The target, a BON domain-containing protein from Streptomyces: MSTHDPTQPEYRAQHLRDRLAHEDVAELGVRVELRGPTVLVWGPVSSPDCRERILRIAGQVLDPLEWRHDLTVVSARPPDREEDLR

The starting design, a 68-residue minibinder: PSPYQRFQAEVRRLVRNGASIAALLAALFRGGHALLAARKAGEVSEAEYRRDRGRLLDFSDELHRLSQ

Predicted complex (target, then binder):
Amino acid sequence: MSTHDPTQPEYRAQHLRDRLAHEDVAELGVRVELRGPTVLVWGPVSSPDCRERILRIAGQVLDPLEWRHDLTVVSARPPDREEDLR
Amino acid sequence: PSPYQRFQAEVRRLVRNGASIAALLAALFRGGHALLAARKAGEVSEAEYRRDRGRLLDFSDELHRLSQ
């Protein structure tokens, strides 16, 4: 409990938020939160490619800290693209 | 109209019609995708892109607060 500097996970989380804001991606729903010593990267994303890019970036910024992810691809993209065929 | 202006019009329509937070999130993704596509196509400047992306992020934060 007393061995870790609590500002380090918060610093890394903020750095990740900054990094995502400067990347060429449309990940406007992604959130980066601290839950104890663990960084959680979660939220809806617009495509599988975006999900993979975000996970790659998160690893680069957060490793070797404890972190987890819960990114869900949401079918809110333009209706005539992937899931609106009918 | 710019991608951001189209997004604003869509949100105003959705709110007027009592749309759910999920519907507003879907609109946010459509707006973000359109804005990025316009930047890639050279249709909006980098400064305009950054400004409007910040506005979309502010909207995203508001949706998150409303879902609490």
């Amino acid at each position: 409990m007393s061995t870790h500097d609590p500002t380090q996970p918060e610093y890394r989380a903020q750095h990740l938020r900054d990094r995502l804001a400067h990347e060429d991606v449309a990940e406007l729903g992604v959130r980066v939160e601290l839950r104890g010593p663990t960084v959680l990267v979660w939220g809806p994303v617009s495509s599988p490619d975006c999900r993979e890019r975000i996970l790659r970036i998160a690893g680069q910024v957060l490793d070797p800290l404890e972190w987890r992810h819960d990114l869900t691809v949401v079918s809110a993209r333009p209706p005539d693209r992937e899931e609106d065929l009918r | 109209p710019s991608p951001y202006q189209r997004f604003q019009a869509e949100v105003r329509r959705l709110v007027r019609n009592g749309a759910s937070i999920a519907a507003l999130l879907a609109a946010l993704f459509r707006g973000g995708h359109a804005l990025l596509a316009a930047r890639k196509a050279g249709e909006v400047s980098e400064a305009e892109y950054r400004r409007d992306r910040g506005r979309l992020l502010d909207f995203s934060d508001e949706l998150h607060r409303l879902s609490q």

The site centred on the target's loop from His22 to Gly29, with Arg31, the stretch from Trp42 to Ser46, Val74 and Ala76 alongside. The binder met it with its second and third helices. All structures and outcomes here were computed, and none was measured.

## Step 1: Position 57

With Leu57 changed to Pro, the binder was predicted to underperform the starting design, our first incumbent. Leu57, in helix 3, had rested against the target's Leu28, and the variant found no reliable pose. Proline lacks the backbone NH a helix needs, so it probably disturbed this one.

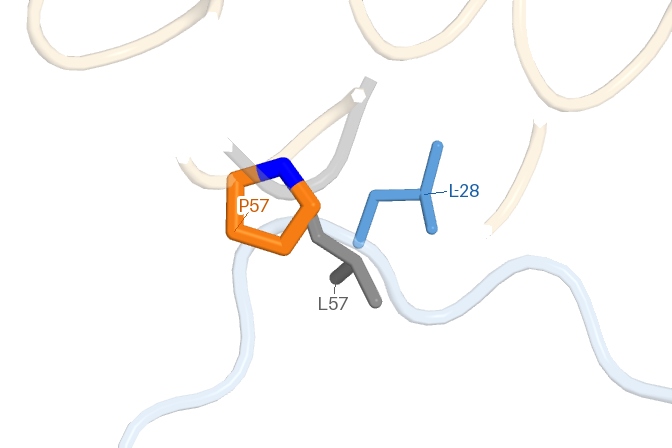
Leu57 to Pro, laid onto the earlier pose near the target's Leu28, with the old side chain gray, the new one orange and target residues blue. Here and below, any dashes link polar atoms that lie close in one sampled model; the discussion ignores those that don't recur across predictions.

## Step 2: Position 25

For Leu25 to Trp, the computed verdict was strongly favorable, and the variant became the incumbent. This helix 2 position had touched the target's Pro44, and now reached Gly29 too. The pose shifted, and the binder's His64 gained a hydrogen bond to that glycine's backbone. A broad, flat ring plausibly suits a surface where glycine leaves room.

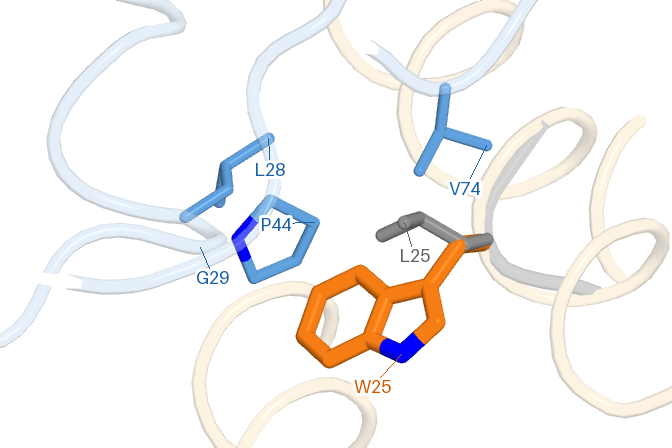
Leu25 to Trp, with the old binder laid onto the new pose, by the target's Leu28, Gly29, Pro44 and Val74.

## Step 3: Positions 29, 30 and 68

A variant combining Phe29 to Ile, Arg30 to Tyr and Gln68 to Leu was predicted to bind far more weakly than the incumbent. Phe29 had covered the target's Pro44, Val45 and Ser46; in a shifted pose, Ile missed Val45. Tyr30 only grazed the target, and position 68 stayed clear. Losing the Phe ring was a plausible cause, though not an isolated one.

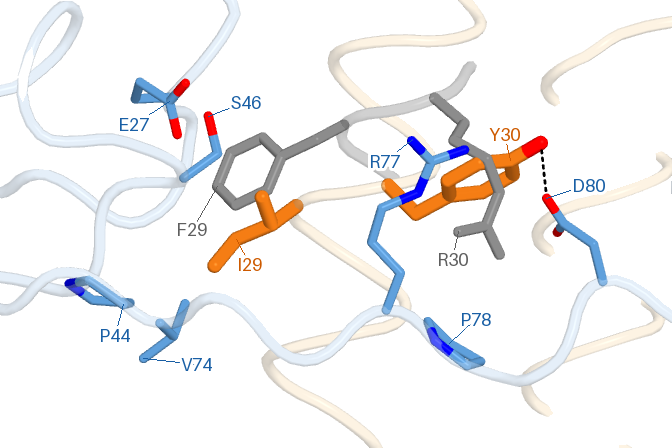
Phe29 to Ile and Arg30 to Tyr, with the target's Pro44, Ser46 and Pro78 among the residues drawn.

## Step 4: Positions 30, 33 and 64

Changing Arg30 to Phe, His33 to Phe and His64 to Ser sharply impaired predicted binding. Phe30 picked up the target's Pro78, and Phe33 kept the contact with Val25. Ser64, however, lost the hydrogen bond to the target's Gly29 and hardly reached Arg31 and Trp42, where the histidine ring had rested. That looked like the main cost.

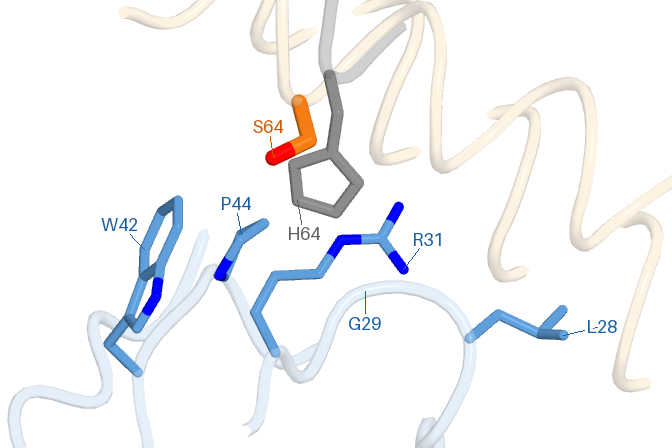
His64 to Ser near the target's Gly29, Arg31 and Trp42.

## Step 5: Positions 14, 33 and 36

With Leu14 to Gln, His33 to Phe and Leu36 to Gln, the modelled binder performed like the incumbent. Position 14 lay outside the interface, Phe33 moved from the target's Val25 to Ser46, and Gln36 added a hydrogen bond to Asp24. Phe33 being tolerated here made it a less likely culprit in step 4.

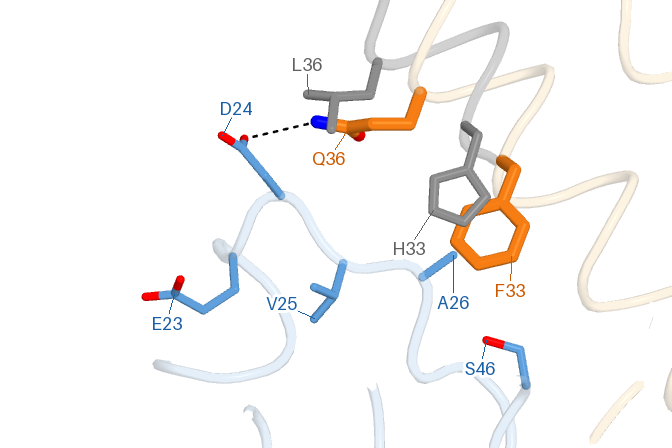
His33 to Phe and Leu36 to Gln beside the target's Asp24, Val25 and Ser46.

## Step 6: Positions 20, 30 and 33

The computed verdict on Ser20 to Thr, Arg30 to Gln and His33 to Gln was neutral. Positions 20 and 30 were marginal before and after. Gln33 gave up packing on the target's Val25, while the binder's Lys40 gained a salt bridge to Asp24, perhaps offsetting the loss.

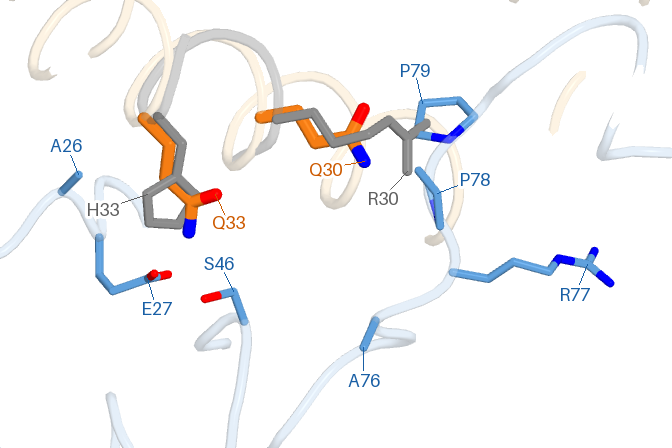
His33 to Gln and Arg30 to Gln near the target's Glu27, Ser46 and Pro78.

## Step 7: Position 22

The Ala22 to Glu variant was predicted to bind neither more nor less strongly than the incumbent. The longer side chain turned a glancing touch on the target's Val74 into real packing, but the binder's Ala26 lost its contact with the target's Ala76.

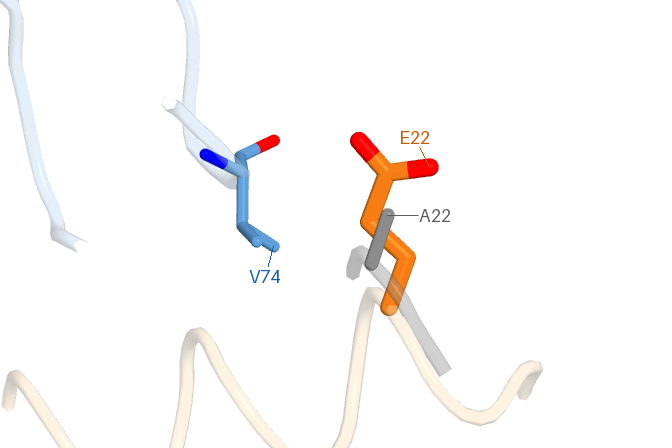
Ala22 to Glu beside the target's Val74.

## Step 8: Positions 20, 30 and 60

Changing Ser20 to Gln, Arg30 to Asp and Ser60 to Glu impaired predicted binding. Positions 20 and 30 lost their faint contacts. Ser60 had hydrogen-bonded to the backbone of the target's Leu28; Glu instead bonded to Gly29 and formed a salt bridge with Arg31. The new contacts did not explain the decline, though the pose shifted, perhaps to fit the longer side chain.

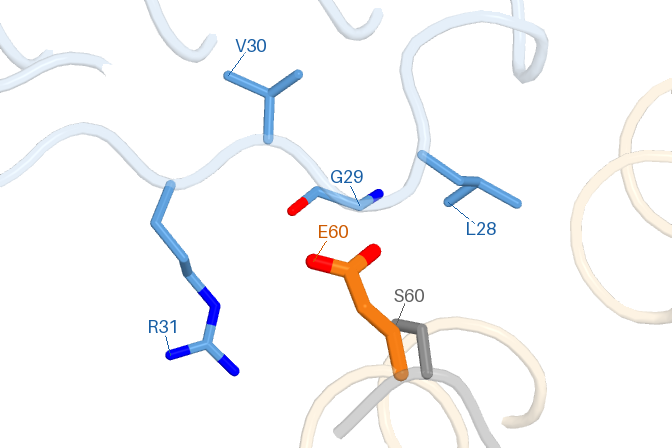
Ser60 to Glu by the target's Leu28, Gly29, Val30 and Arg31.

## Step 9: Positions 33, 36 and 39

With His33 to Tyr, Leu36 to Ile and Arg39 to Lys, predicted binding matched the incumbent's. Tyr33 traded the target's Val25 for Ala26 and a hydrogen bond to Ser46. Ile36 touched the target's Ala26 as well as Asp24, and position 39 had no lasting contact either way. This edge of the interface seemed accommodating.

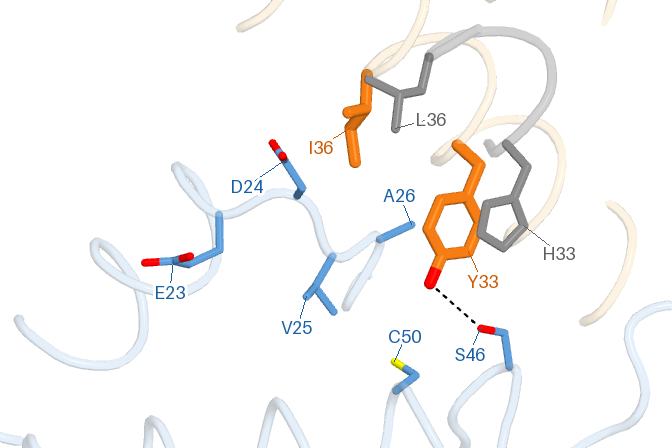
His33 to Tyr and Leu36 to Ile near the target's Asp24, Ala26 and Ser46.

## Step 10: Positions 57, 60 and 64

For Leu57 to Tyr, Ser60 to Tyr and His64 to Trp, the computed verdict was strongly unfavorable. No dependable pose emerged. The original residues had fitted closely along the target's Glu27 to Gly29, two of them bonding to its backbone, so three bulkier aromatics probably overcrowded this face of helix 3.

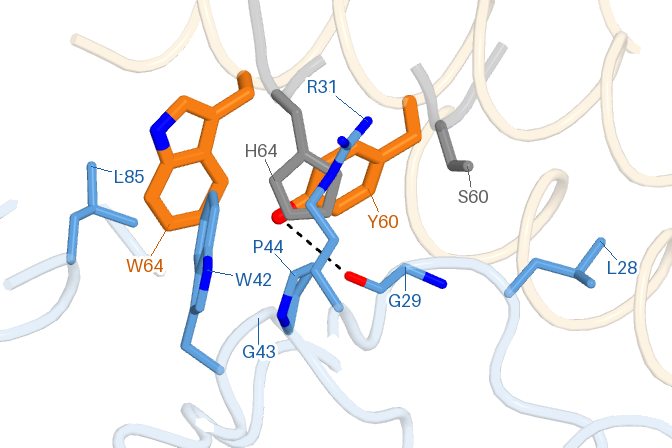
His64 to Trp and Ser60 to Tyr, with the target's Leu28, Gly29, Arg31 and Trp42 among the residues drawn.

## Step 11: Position 33

The His33 to Arg variant came out level with the incumbent in predicted binding. Arg left the target's Val25 and only brushed Ser46. The pose shifted and the binder's Lys40 again paired with the target's Asp24, which may have compensated.

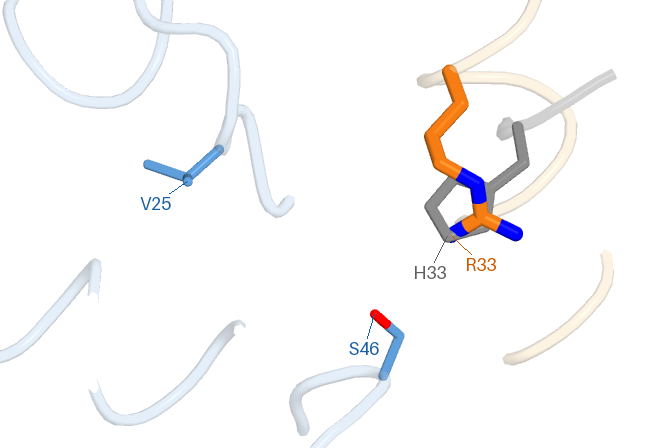
His33 to Arg near the target's Val25 and Ser46.

## Step 12: Position 32

Changing Gly32 to Ala enhanced predicted binding, giving a new incumbent. Glycine had scarcely touched the target's Val25 and Leu28, whereas the added methyl group sat against Leu28. Although the binder's Ala26 and Leu28 lost contacts, Ala probably filled a small gap, and it also favors a helix more than Gly does.

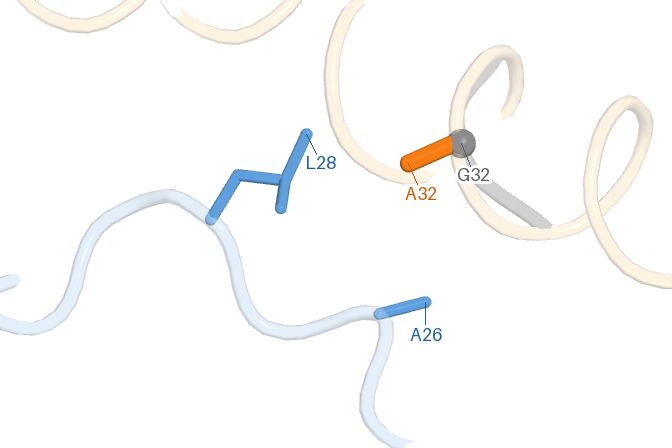
Gly32 to Ala, with the old binder laid onto the new pose, beside the target's Ala26 and Leu28.

## Step 13: Positions 22, 31 and 36

With Ala22 to Glu, Gly31 to Met and Leu36 to Val, the binder was predicted to outperform the incumbent, and replaced it. Glu22 again met the target's Val74, and Val36 kept Asp24 while trading Glu23 for Ala26. The binder's His33 gained a hydrogen bond to the target's Ser46. Met31 made no steady contact but may have firmed up helix 2. Glu22 alone had been neutral earlier, and no single mutation could be credited.

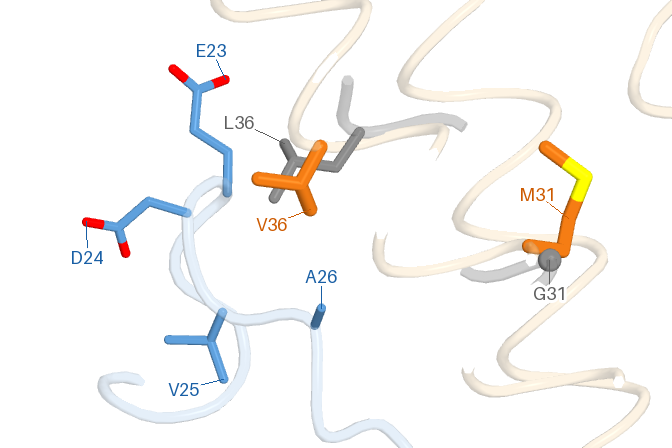
Leu36 to Val and Gly31 to Met, with the target's Glu23, Asp24, Val25 and Ala26.

## Step 14: Position 56

The computed verdict on Leu56 to Ser was unfavorable. Leu56 had helped enclose the target's Leu28, which the small, polar Ser hardly reached. New contacts between the binder's Arg30 and the target's Ala76 apparently could not replace that hydrophobic cover.

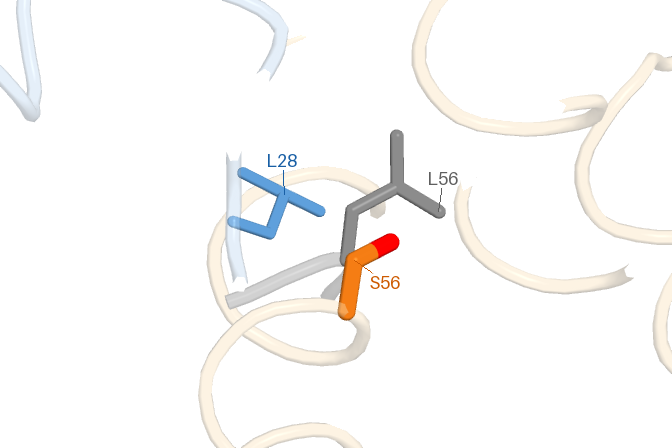
Leu56 to Ser beside the target's Leu28.

## Step 15: Positions 2, 32 and 44

A variant carrying Ser2 to Thr, Ala32 to Gly and Val44 to Ile was predicted to be much the weaker binder. Positions 2 and 44 lay in loops without steady target contact. Gly32 lost the target's Leu28 and barely met Ala26, while the binder's His33 lost its hydrogen bonds to Glu27 and Ser46. Together with step 12, this pointed to the missing methyl group.

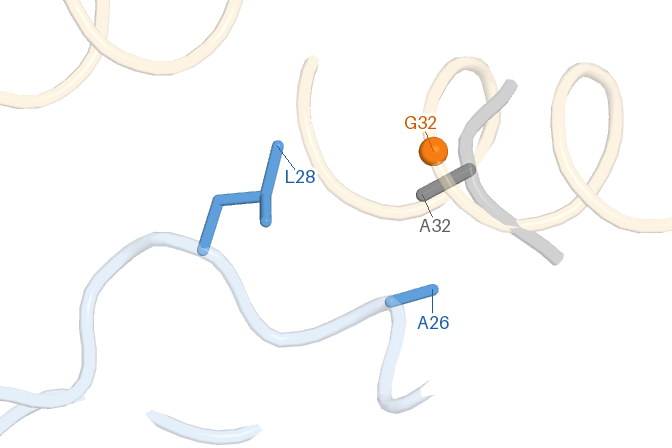
Ala32 to Gly near the target's Ala26 and Leu28.

## Step 16: Positions 22, 33 and 67

Changing Glu22 to Arg, His33 to Asp and Ser67 to Ala lowered predicted binding. Arg22 still lay against the target's Val74, and position 67 remained out of contact. Asp33 lost all of histidine's contacts, and the binder's Ala32 and Val36 lost packing too. Position 33 had tolerated neutral and positive residues in an earlier incumbent, so repulsion from the target's Glu27 was a reasonable suspect.

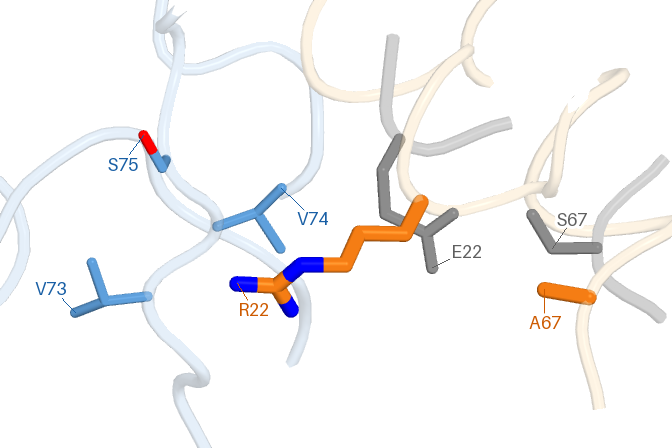
Glu22 to Arg and Ser67 to Ala, with the target's Val73, Val74 and Ser75.

## The final design

The best design came from step 13 and carried Glu22, Trp25, Met31, Ala32 and Val36. It was predicted to bind far better than the start, with a confidently modelled interface.

Its sequence: PSPYQRFQAEVRRLVRNGASIEALWAALFRMAHALVAARKAGEVSEAEYRRDRGRLLDFSDELHRLSQ

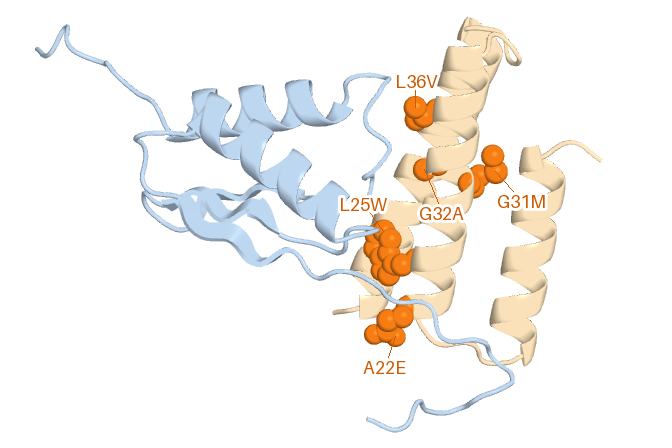
The final complex, with the target pale blue, the binder pale orange and side chains that differ from the start as orange spheres.

## What this target wants

The predictions favored a hydrophobic enclosure for the target's Leu28, built from the binder's Leu28, Ala32, Leu56 and Leu57. They also favored Trp25 over the target's Gly29 and Pro44, the clearest single gain. With less direct evidence, they supported keeping Phe29 on the target's Pro44 to Ser46, and keeping the binder's small Ser60 and its His64 as partners for the backbone of the target's loop. The binder's Asp61 paired with the target's Arg31 but was never varied.

Binder positions 33 and 36 allowed more variety, although the variant with Asp33 fared worse. The predictions argued against Gly at 32, Ser at 56, Pro at 57, and crowding the contact face of helix 3 with several large aromatics.